Swaps in an antibody Fv against the mRNA interferase RelE/StbE

The target is the mRNA interferase RelE/StbE from Bacteroidota (unprefixed residues): MEIRINKTFLKELAKIPRGQRKKVETFLFDHLQEYNHLFDIPGLKKLQGYKNYYRLRFGNYRAGIRYENNTIYFERLLHRKDMYKFYP

Starting Fv (heavy chain H:, light chain L:, each numbered sequentially): VH: QVQLLESGGKLVKPGGSLRLSCAASGFTFGKYHMIWIRQAPGKGLEWISYITQDGGDRIYADSLMGRFTISRDNAKNSLYLQMNSLRTEDTAVYYCARMTKIKTPDREGPLFLLHWGQGTLVTVSS VL: DIVMTQSPLSLPVTPGEPASISCRSSQSLHEDDIDITVEWYLQKPGQSPQLLIYLIDILFSGVPDRFSGSGSGTDFTLKISRVEAEDAGVYYCMQSFQDPFTFGGGTKVEIK

Backbone model:
């Protein structure tokens, strides 16, 4: 499984509170590469009404994810109140 | 917790050979590219060599002139550097580091080194 | 190979004052609209290097917000808005844009 992270996601990550930022970074840089398949990722949920779109929860924040061609794309990192408005 | 521990650094004479090891723990070693970096006393960091996660590709700095060989044993969670025809300018602290595989959609992405060992000192002197 | 040239080589700074470190590549780190991969590391006395900044301007999570990065093309800069005693050490830029990856020569920041 290939992992790609949009620069937009990384810029959003830099703006969230330090404690949550560390949790997301630890997941991305230390844990994510340990999974072999998309559905092995704990807490991954499919977005209703979309074919290839998923999200992960990090406290009050949500990672917006697209999956296609055996590649996981981290596209957005939004507060839960904004997730339904702006992602996909 | 990710841990990297270099070993094998010692005093050797010019023309000698030495094998360095890096023991890895706290992660699935075979899923990560690994790199050797050295630092001569009072000098800067110098990239030496990296090896892909499966050992399929190995890349070396031109300055080594084929004297060093990087290898790995994923069953033993170990990275190695075989150093031959050692010279006084090879005197340095040698670090192993784990390469982070972060990519952007348009690029193989930034390489950054979050996890380094403590280093092992190699001294080449007559 | 891409050569990364840092200046100054040594930077004595009084605590509370700003610091600026330059890194210049021997060729433009530019290829269409592709992200440029330049990182900054700090090596404190007696320690292994630690990541400060990646992708030119993105702070790693443990790094204080007094640090910032910028640059494009051949010219890249790390700035510290107000230097503290714990910032002492040697700063390295690194390009990971093109194989082989290369470090700058280092800038030693000394607290006066």
């Amino acid at each position: 499984m290939e992992i790609r992270i949009n620069k937009t996601f990384l810029k959003e990550l830099a703006k969230i509170p330090r404690g949550q930022r560390k949790k997301v970074e630890t997941f991305l840089f230390d844990h994510l590469q340990e999974y072999n398949h998309l559905f092995d990722i704990p807490g991954l949920k499919k977005l209703q009404g979309y074919k290839n779109y998923y999200r992960l929860r990090f406290g009050n924040y949500r990672a917006g994810i697209r999956y296609e061609n055996n590649t996981i794309y981290f596209e957005r990192l939004l507060h839960r109140k904004d997730m339904y408005k702006f992602y996909p | 917790q990710v841990q990297l521990l270099e070993s094998g650094g010692k005093l050797v004479k010019p023309g000698g050979s030495l094998r360095l090891s890096c023991a890895a723990s706290g992660f699935t070693f075979g899923k990560y590219h690994m790199i050797w970096i050295r630092q001569a006393p009072g000098k800067g960091l110098e990239w030496i060599s990296y090896i892909t996660q499966d050992g399929g590709d190995r890349i070396y700095a031109d300055s080594l002139m084929g004297r060093f060989t990087i290898s790995r044993d994923n069953a033993k969670n170990s990275l190695y550097l075989q150093m031959n025809s050692l010279r006084t300018e090879d005197t340095a602290v040698y670090y192993c580091a784990r390469m982070t595989k972060i990519k952007t959609p348009d690029r193989e992405g930034p390489l950054f080194l979050l996890h380094w060992g403590q280093g092992t000192l190699v001294t080449v002197s007559s | 190979d891409i050569v990364m040239t840092q200046s100054p080589l040594s930077l004595p700074v009084t605590p509370g004052e700003p610091a600026s470190i330059s890194c210049r590549s021997s060729q433009s780190l530019h290829e269409d609209d592709i992200d440029i991969t330049v990182e900054w590391y700090l090596q404190k006395p007696g320690q292994s290097p630690q990541l400060l900044i990646y992708l030119i301007d993105i702070l790693f999570s443990g790094v204080p917000d007094r640090f910032s990065g910028s640059g494009s093309g051949t010219d890249f800069t790390l700035k510290i808005s107000r230097v503290e005693a714990e910032d002492a050490g040697v700063y390295y830029c690194m390009q990971s844009f093109q194989d082989p990856f290369t470090f700058g020569g280092g800038t030693k920041v000394e607290i006066k």

Every structure and outcome here comes from a prediction model, and no binding was measured.

1. Q: Would H:T28L outcompete the starting design, our first template, for the target?
A: Yes, it is predicted to. In CDR-H1, threonine hydrogen-bonds to the helical residue E34 through both backbone and side chain. Leucine keeps the backbone bond and lies against E34, while H:K31 loses its bond to the E34 backbone. Nonpolar contact with the glutamate's carbon stem may be worth more than the lost bonds. This variant becomes the template.

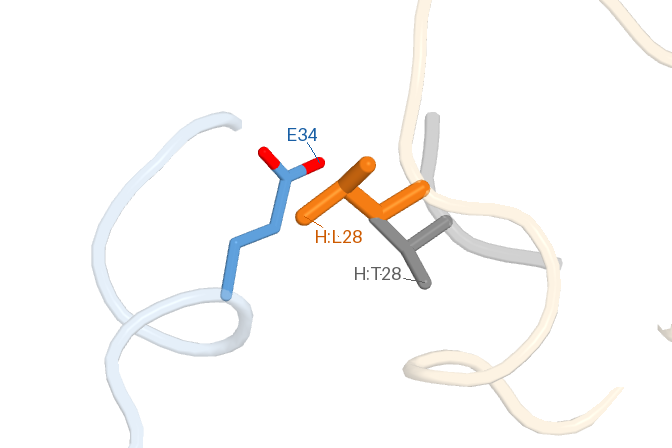
H:T28L beside E34, with the old side chain gray, the new one orange and the target's residues blue. Here and below, any dashes link polar atoms that lie close in one sampled model; the description keeps to bonds found in a majority of the models.

2. Q: Does L:D35G + L:Y54K bind more tightly or more loosely than the template?
A: Far more loosely, in the prediction. L:D35 in CDR-L1 forms a salt bridge with K7, and the framework residue L:Y54 rests against E25 and F29, hydrogen-bonding to E25. The variant cannot be placed reliably on the target. Losing the acid, the ring or both could be responsible. The template stays.

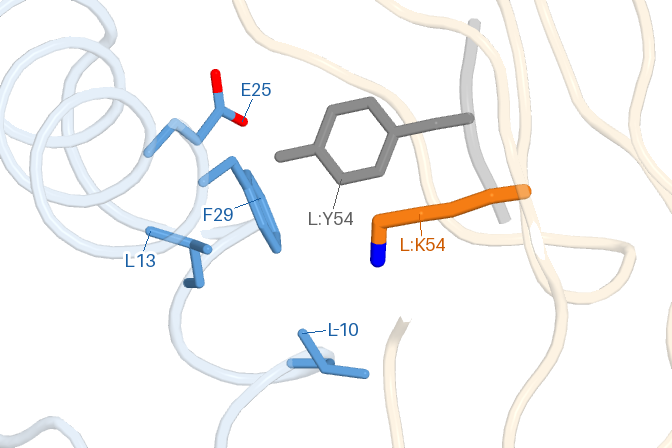
L:Y54K with the target's L10, L13, E25 and F29.

3. Q: Is H:L28W a favourable change for binding?
A: It is predicted to be about neutral. Tryptophan keeps leucine's backbone hydrogen bond to E34 and lies against the same residue. The site appears to have room for a large ring but nothing more to offer it. The template keeps leucine.

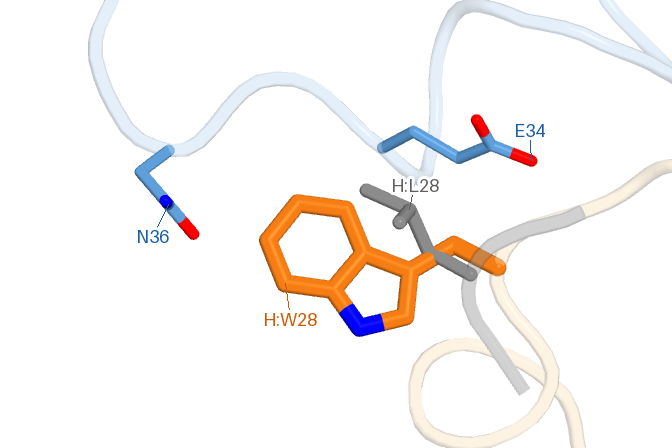
H:L28W with E34 and N36.

4. Q: How would you characterise the effect of H:R98E?
A: Predicted binding is severely impaired. This CDR-H3 arginine forms a salt bridge with D30 and donates a hydrogen bond to the F29 backbone. With glutamate, the model finds no dependable binding position. An acid can fill neither role and would probably repel D30. The swap is dropped.

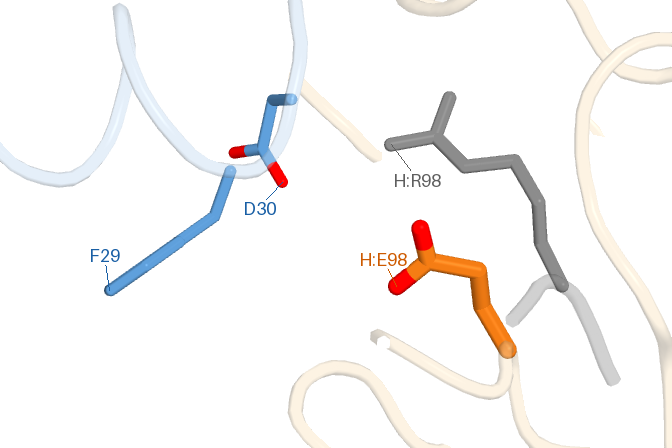
H:R98E with F29 and D30.

5. Q: Would H:R98K + L:S61T outcompete the template?
A: No, it is predicted to lose. Lysine preserves arginine's links to D30 and F29. In CDR-L2, threonine preserves serine's hydrogen bonds to E25 but touches R21 in place of K22. Elsewhere, L:Y54 loses its bond to E25 and L:I58 leaves A14, while contacts form with D30 and L10. These shifts do not clearly explain the loss, and neither swap can be singled out. Neither is kept.

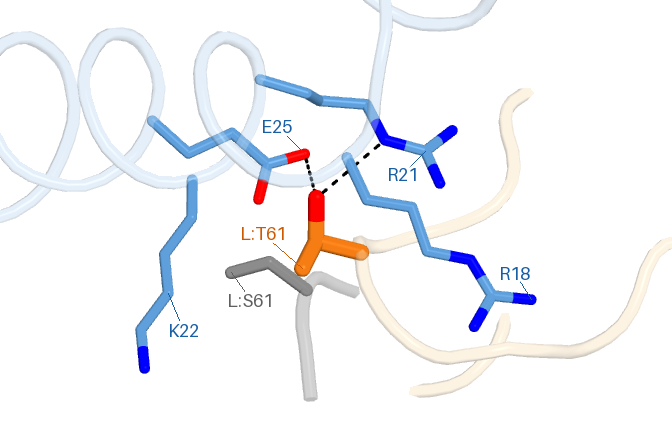
L:S61T with R18, R21, K22 and E25.

6. Q: Does H:K103M bind more tightly or more loosely than the template?
A: More loosely, according to the model. H:K103 in CDR-H3 runs along the target's N-terminal strand, pairing backbone to backbone with I5, lying against R4 and forming a salt bridge with E2. Methionine keeps the I5 and R4 contacts but has no charge for E2, which is the likely cost. Lysine stays.

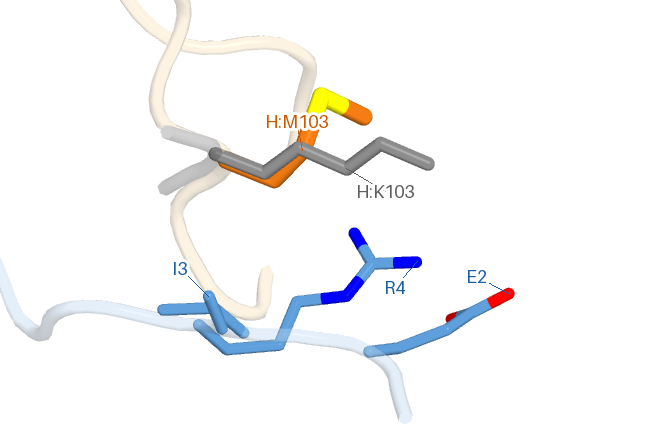
H:K103M with E2, I3 and R4.

7. Q: Is H:I102D favourable for binding?
A: No, it is predicted to be strongly unfavourable. This CDR-H3 isoleucine nestles against I5 and F29, a hydrophobic patch where strand meets helix. With aspartate, no convincing arrangement of the complex emerges. Burying a charge there would probably strip it of water without providing a partner. The template is unchanged.

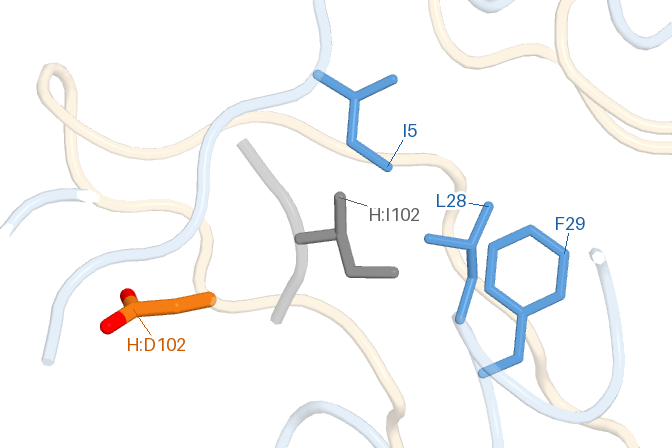
H:I102D, with the variant laid onto the template's pose, near the target's I5, L28 and F29.

8. Q: What is the binding outcome of H:Y32D + L:S61G?
A: Modelled binding is greatly impaired. H:Y32 in CDR-H1 covers Q33 and E34 and hydrogen-bonds to E34 and the D30 backbone. L:S61 touches K22 and hydrogen-bonds to E25. The variant's position on the target is left uncertain. Aspartate brings negative charge to an acidic stretch, and glycine removes a hydroxyl, so either could do harm. Both are discarded.

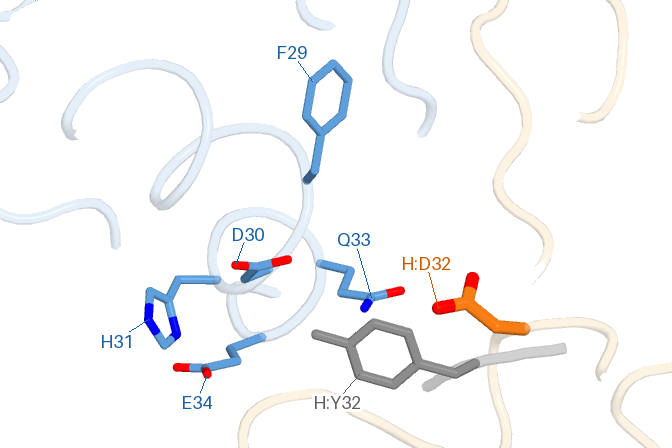
H:Y32D with F29, D30, H31, Q33 and E34.

9. Q: Would L:F60L outcompete the template?
A: Plausibly not; they look evenly matched in the prediction. The CDR-L2 phenylalanine leans on E25, whereas leucine only grazes E25 and F29. L:Y54 also loses its hydrogen bond to E25. Neither that bond nor the ring at L:60 seems essential. The template stays as it is.

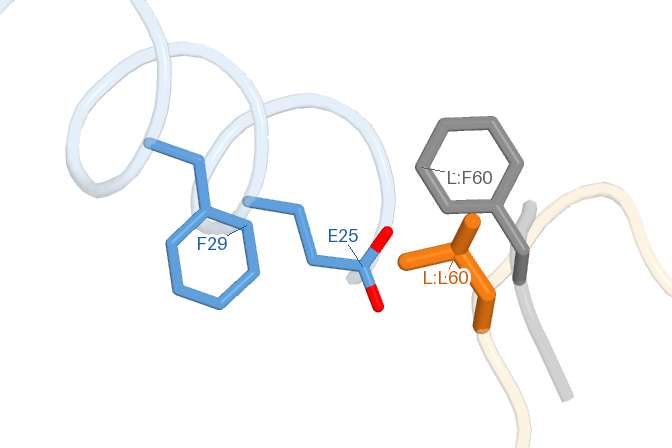
L:F60L with E25 and F29.

10. Q: Does L:Y54H bind more tightly or more loosely than the template?
A: Much more loosely, the model predicts. Histidine gives up tyrosine's contacts with E25 and F29 and touches L10 instead. L:I58 leaves A14 and L:S61 leaves K22, and new CDR-H3 contacts with I3 and R4 do not compensate. The smaller, more polar ring probably fills the space beside the helix less well. Tyrosine is retained.

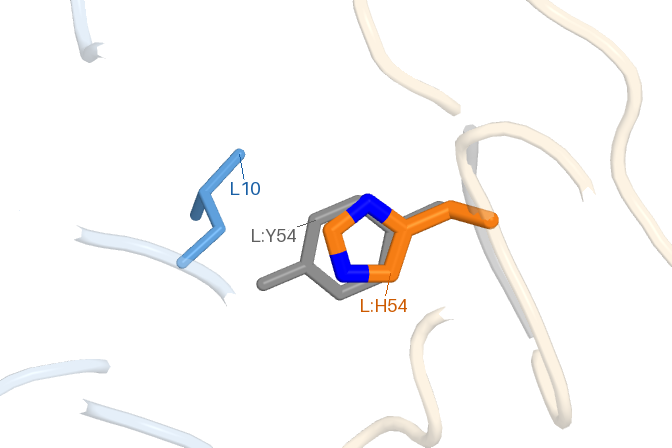
L:Y54H beside L10, with the old binder laid onto the new pose.

11. Q: Is L:Y54S a favourable change?
A: No, it is computed to be highly unfavourable. Serine has a hydroxyl but makes no lasting contact with the target. L:F60 shifts from E25 to F29, and L:I58 again leaves A14. Together with the histidine and lysine variants, this suggests that the position needs tyrosine's bulk and hydrophobic face. The swap is not kept.

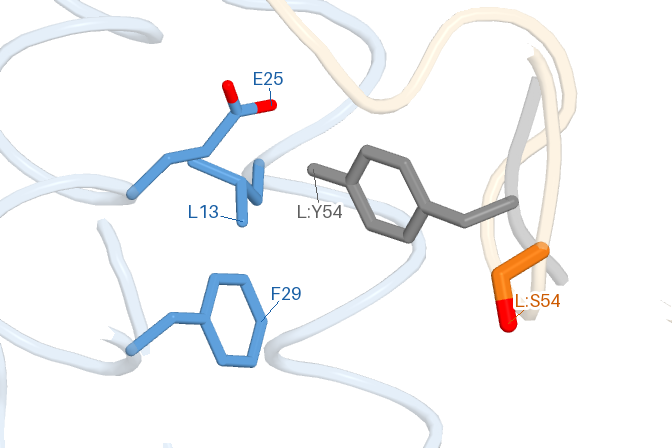
L:Y54S with L13, E25 and F29.

12. Q: How does H:F112L affect binding?
A: Predicted binding improves. Both side chains touch F29 from CDR-H3, and the differences appear in the light chain. L:Y54 gives up its F29 contact and E25 hydrogen bond and meets L10, L:I58 moves from A14 to K11, and L:F60 reaches F29. The smaller leucine may let its neighbours settle better around the target. This variant is the new template.

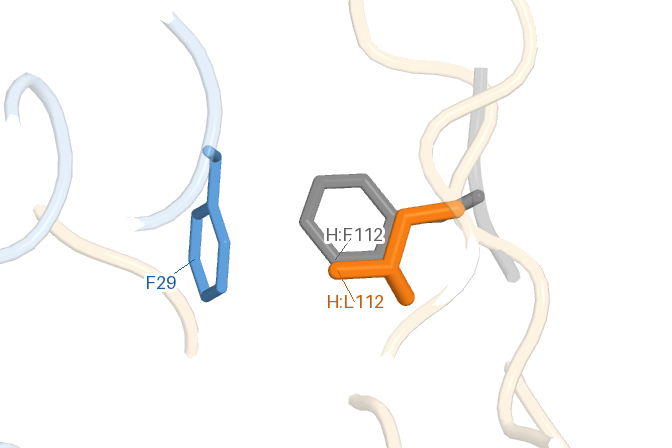
H:F112L beside F29.

13. Q: Would H:I102F + L:F60L outcompete the template?
A: Yes, the model expects it to. H:F102 keeps isoleucine's contacts with I5 and F29 and extends to L10, while L:L60 keeps E25 but releases F29. H:T100 gains a hydrogen bond to the F29 backbone, and H:K103 pairs with the I3 backbone, though it nears the like-charged R4. H:R107 and H:E108 let go of R4, and H:E108 moves away from the like-charged E2. Fuller coverage of the hydrophobic patch is a plausible cause, since L:F60L was neutral on the previous template, but H:I102F is not tested alone. Both swaps enter the template.

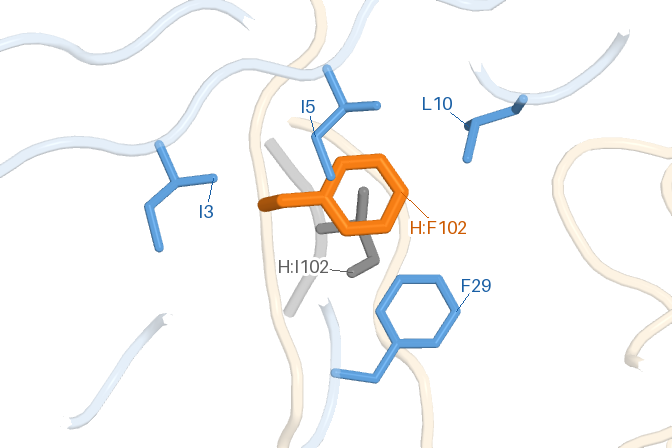
H:I102F with I3, I5, L10 and F29.

14. Q: Does H:K31L bind more tightly or more loosely than the template?
A: It is predicted to bind more loosely. The CDR-H1 lysine lies against E34 and hydrogen-bonds to the loop residue N36. Leucine still touches E34 and gains a bond from its backbone to Q33, but the N36 bond goes. So do the bonds from H:T100 to F29 and from H:K103 to I3. A polar, positive tip probably suits this acidic edge better. Lysine remains.

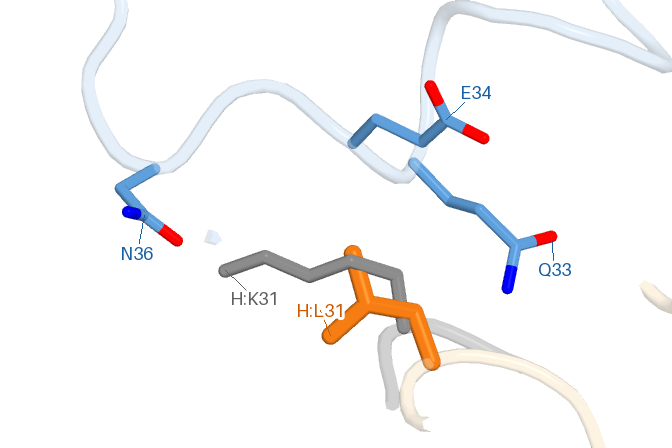
H:K31L with Q33, E34 and N36.

15. Q: Is H:L114V favourable for binding?
A: No, the prediction is unfavourable. Leucine reaches F29 from the base of CDR-H3, whereas valine makes no consistent target contact. L:L60 picks up F29, apparently without making up the difference. Valine is probably just too short, and the template keeps leucine.

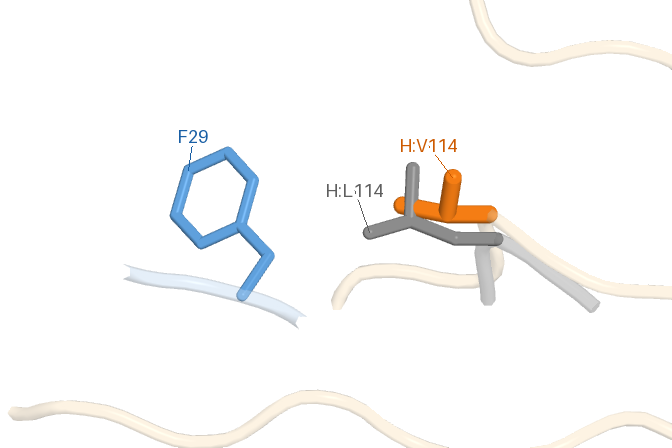
H:L114V beside F29.

16. Q: How would you characterise the effect of H:P105E?
A: Modelled binding improves. In CDR-H3, proline touches N6 and bonds through its backbone to R4. Glutamate loses that bond, lies along N6 and K7, and hydrogen-bonds to the K7 backbone. H:T104 also releases R4, while L:D57 and L:I58 release K7. K7 sits at the start of a helix, where exposed backbone NH groups tend to welcome an acid, which may explain the gain. The swap joins the template.

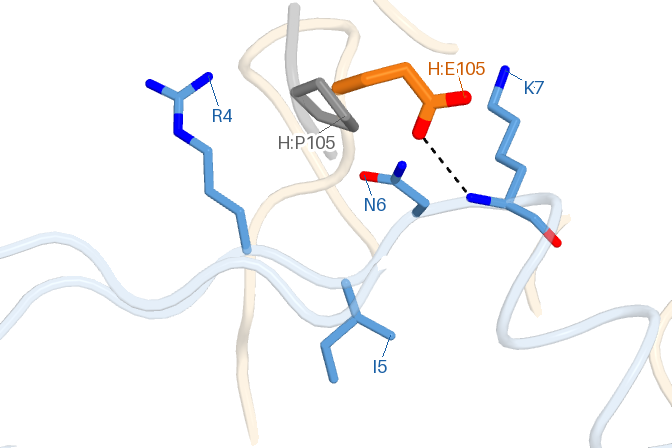
H:P105E with R4, I5, N6 and K7.

17. Q: Would H:Y32I + L:L55D outcompete the template?
A: No, it is expected to lose. Isoleucine touches only Q33, giving up tyrosine's hold on E34 and the D30 backbone. In CDR-L2, aspartate replaces a faint L10 contact with a salt bridge and a backbone hydrogen bond to K7, although H:R107 now sits near that positive residue. H:R98 exchanges its D30 salt bridge for other contacts with D30, and H:K31 loses a bond to Q33. The heavy-chain losses may outweigh the new bridge, but the swaps are not separated. Neither is kept.

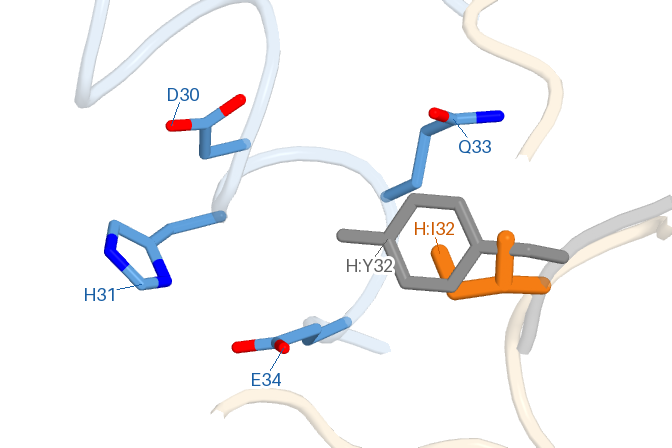
H:Y32I with D30, H31, Q33 and E34.

The best design carries H:T28L + H:I102F + H:P105E + H:F112L + L:F60L. It is predicted to bind far better than the starting Fv, with a confidently modelled interface.

Final sequence: VH: QVQLLESGGKLVKPGGSLRLSCAASGFLFGKYHMIWIRQAPGKGLEWISYITQDGGDRIYADSLMGRFTISRDNAKNSLYLQMNSLRTEDTAVYYCARMTKFKTEDREGPLLLLHWGQGTLVTVSS VL: DIVMTQSPLSLPVTPGEPASISCRSSQSLHEDDIDITVEWYLQKPGQSPQLLIYLIDILLSGVPDRFSGSGSGTDFTLKISRVEAEDAGVYYCMQSFQDPFTFGGGTKVEIK

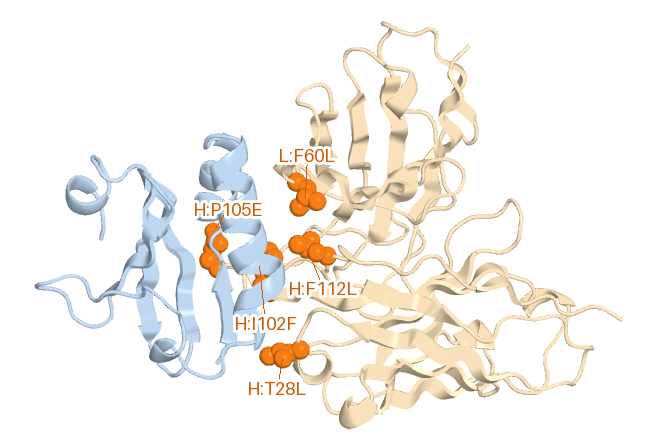
The whole final complex, with the target pale blue, the binder pale orange and side chains that differ from the start as orange spheres.

What does this target want from a binder? The predictions favour a well-fitted hydrophobic cover over F29, I5 and L10. The best design supplies it with phenylalanine at H:102, leucines at H:112 and H:114, and tyrosine at L:54. Size matters in both directions: leucine does better than phenylalanine at H:112 and better than valine at H:114.

Around that core, the predictions favour complementary polar groups. H:R98 meets D30, H:K103 meets E2 while pairing with the strand backbone, and H:K31 reaches N36. Acids suit the region around K7, with glutamate favoured over proline at H:105. E34 accepts a bulky nonpolar neighbour at H:28, either leucine or tryptophan, and L:60 tolerates leucine or phenylalanine. H:Y32, L:D35 and L:S61 look worth keeping, though each is changed only alongside another swap.

The predictions argue against an acid at H:98 or H:102, a smaller polar residue at L:54, and nonpolar replacements for the lysines at H:31 and H:103.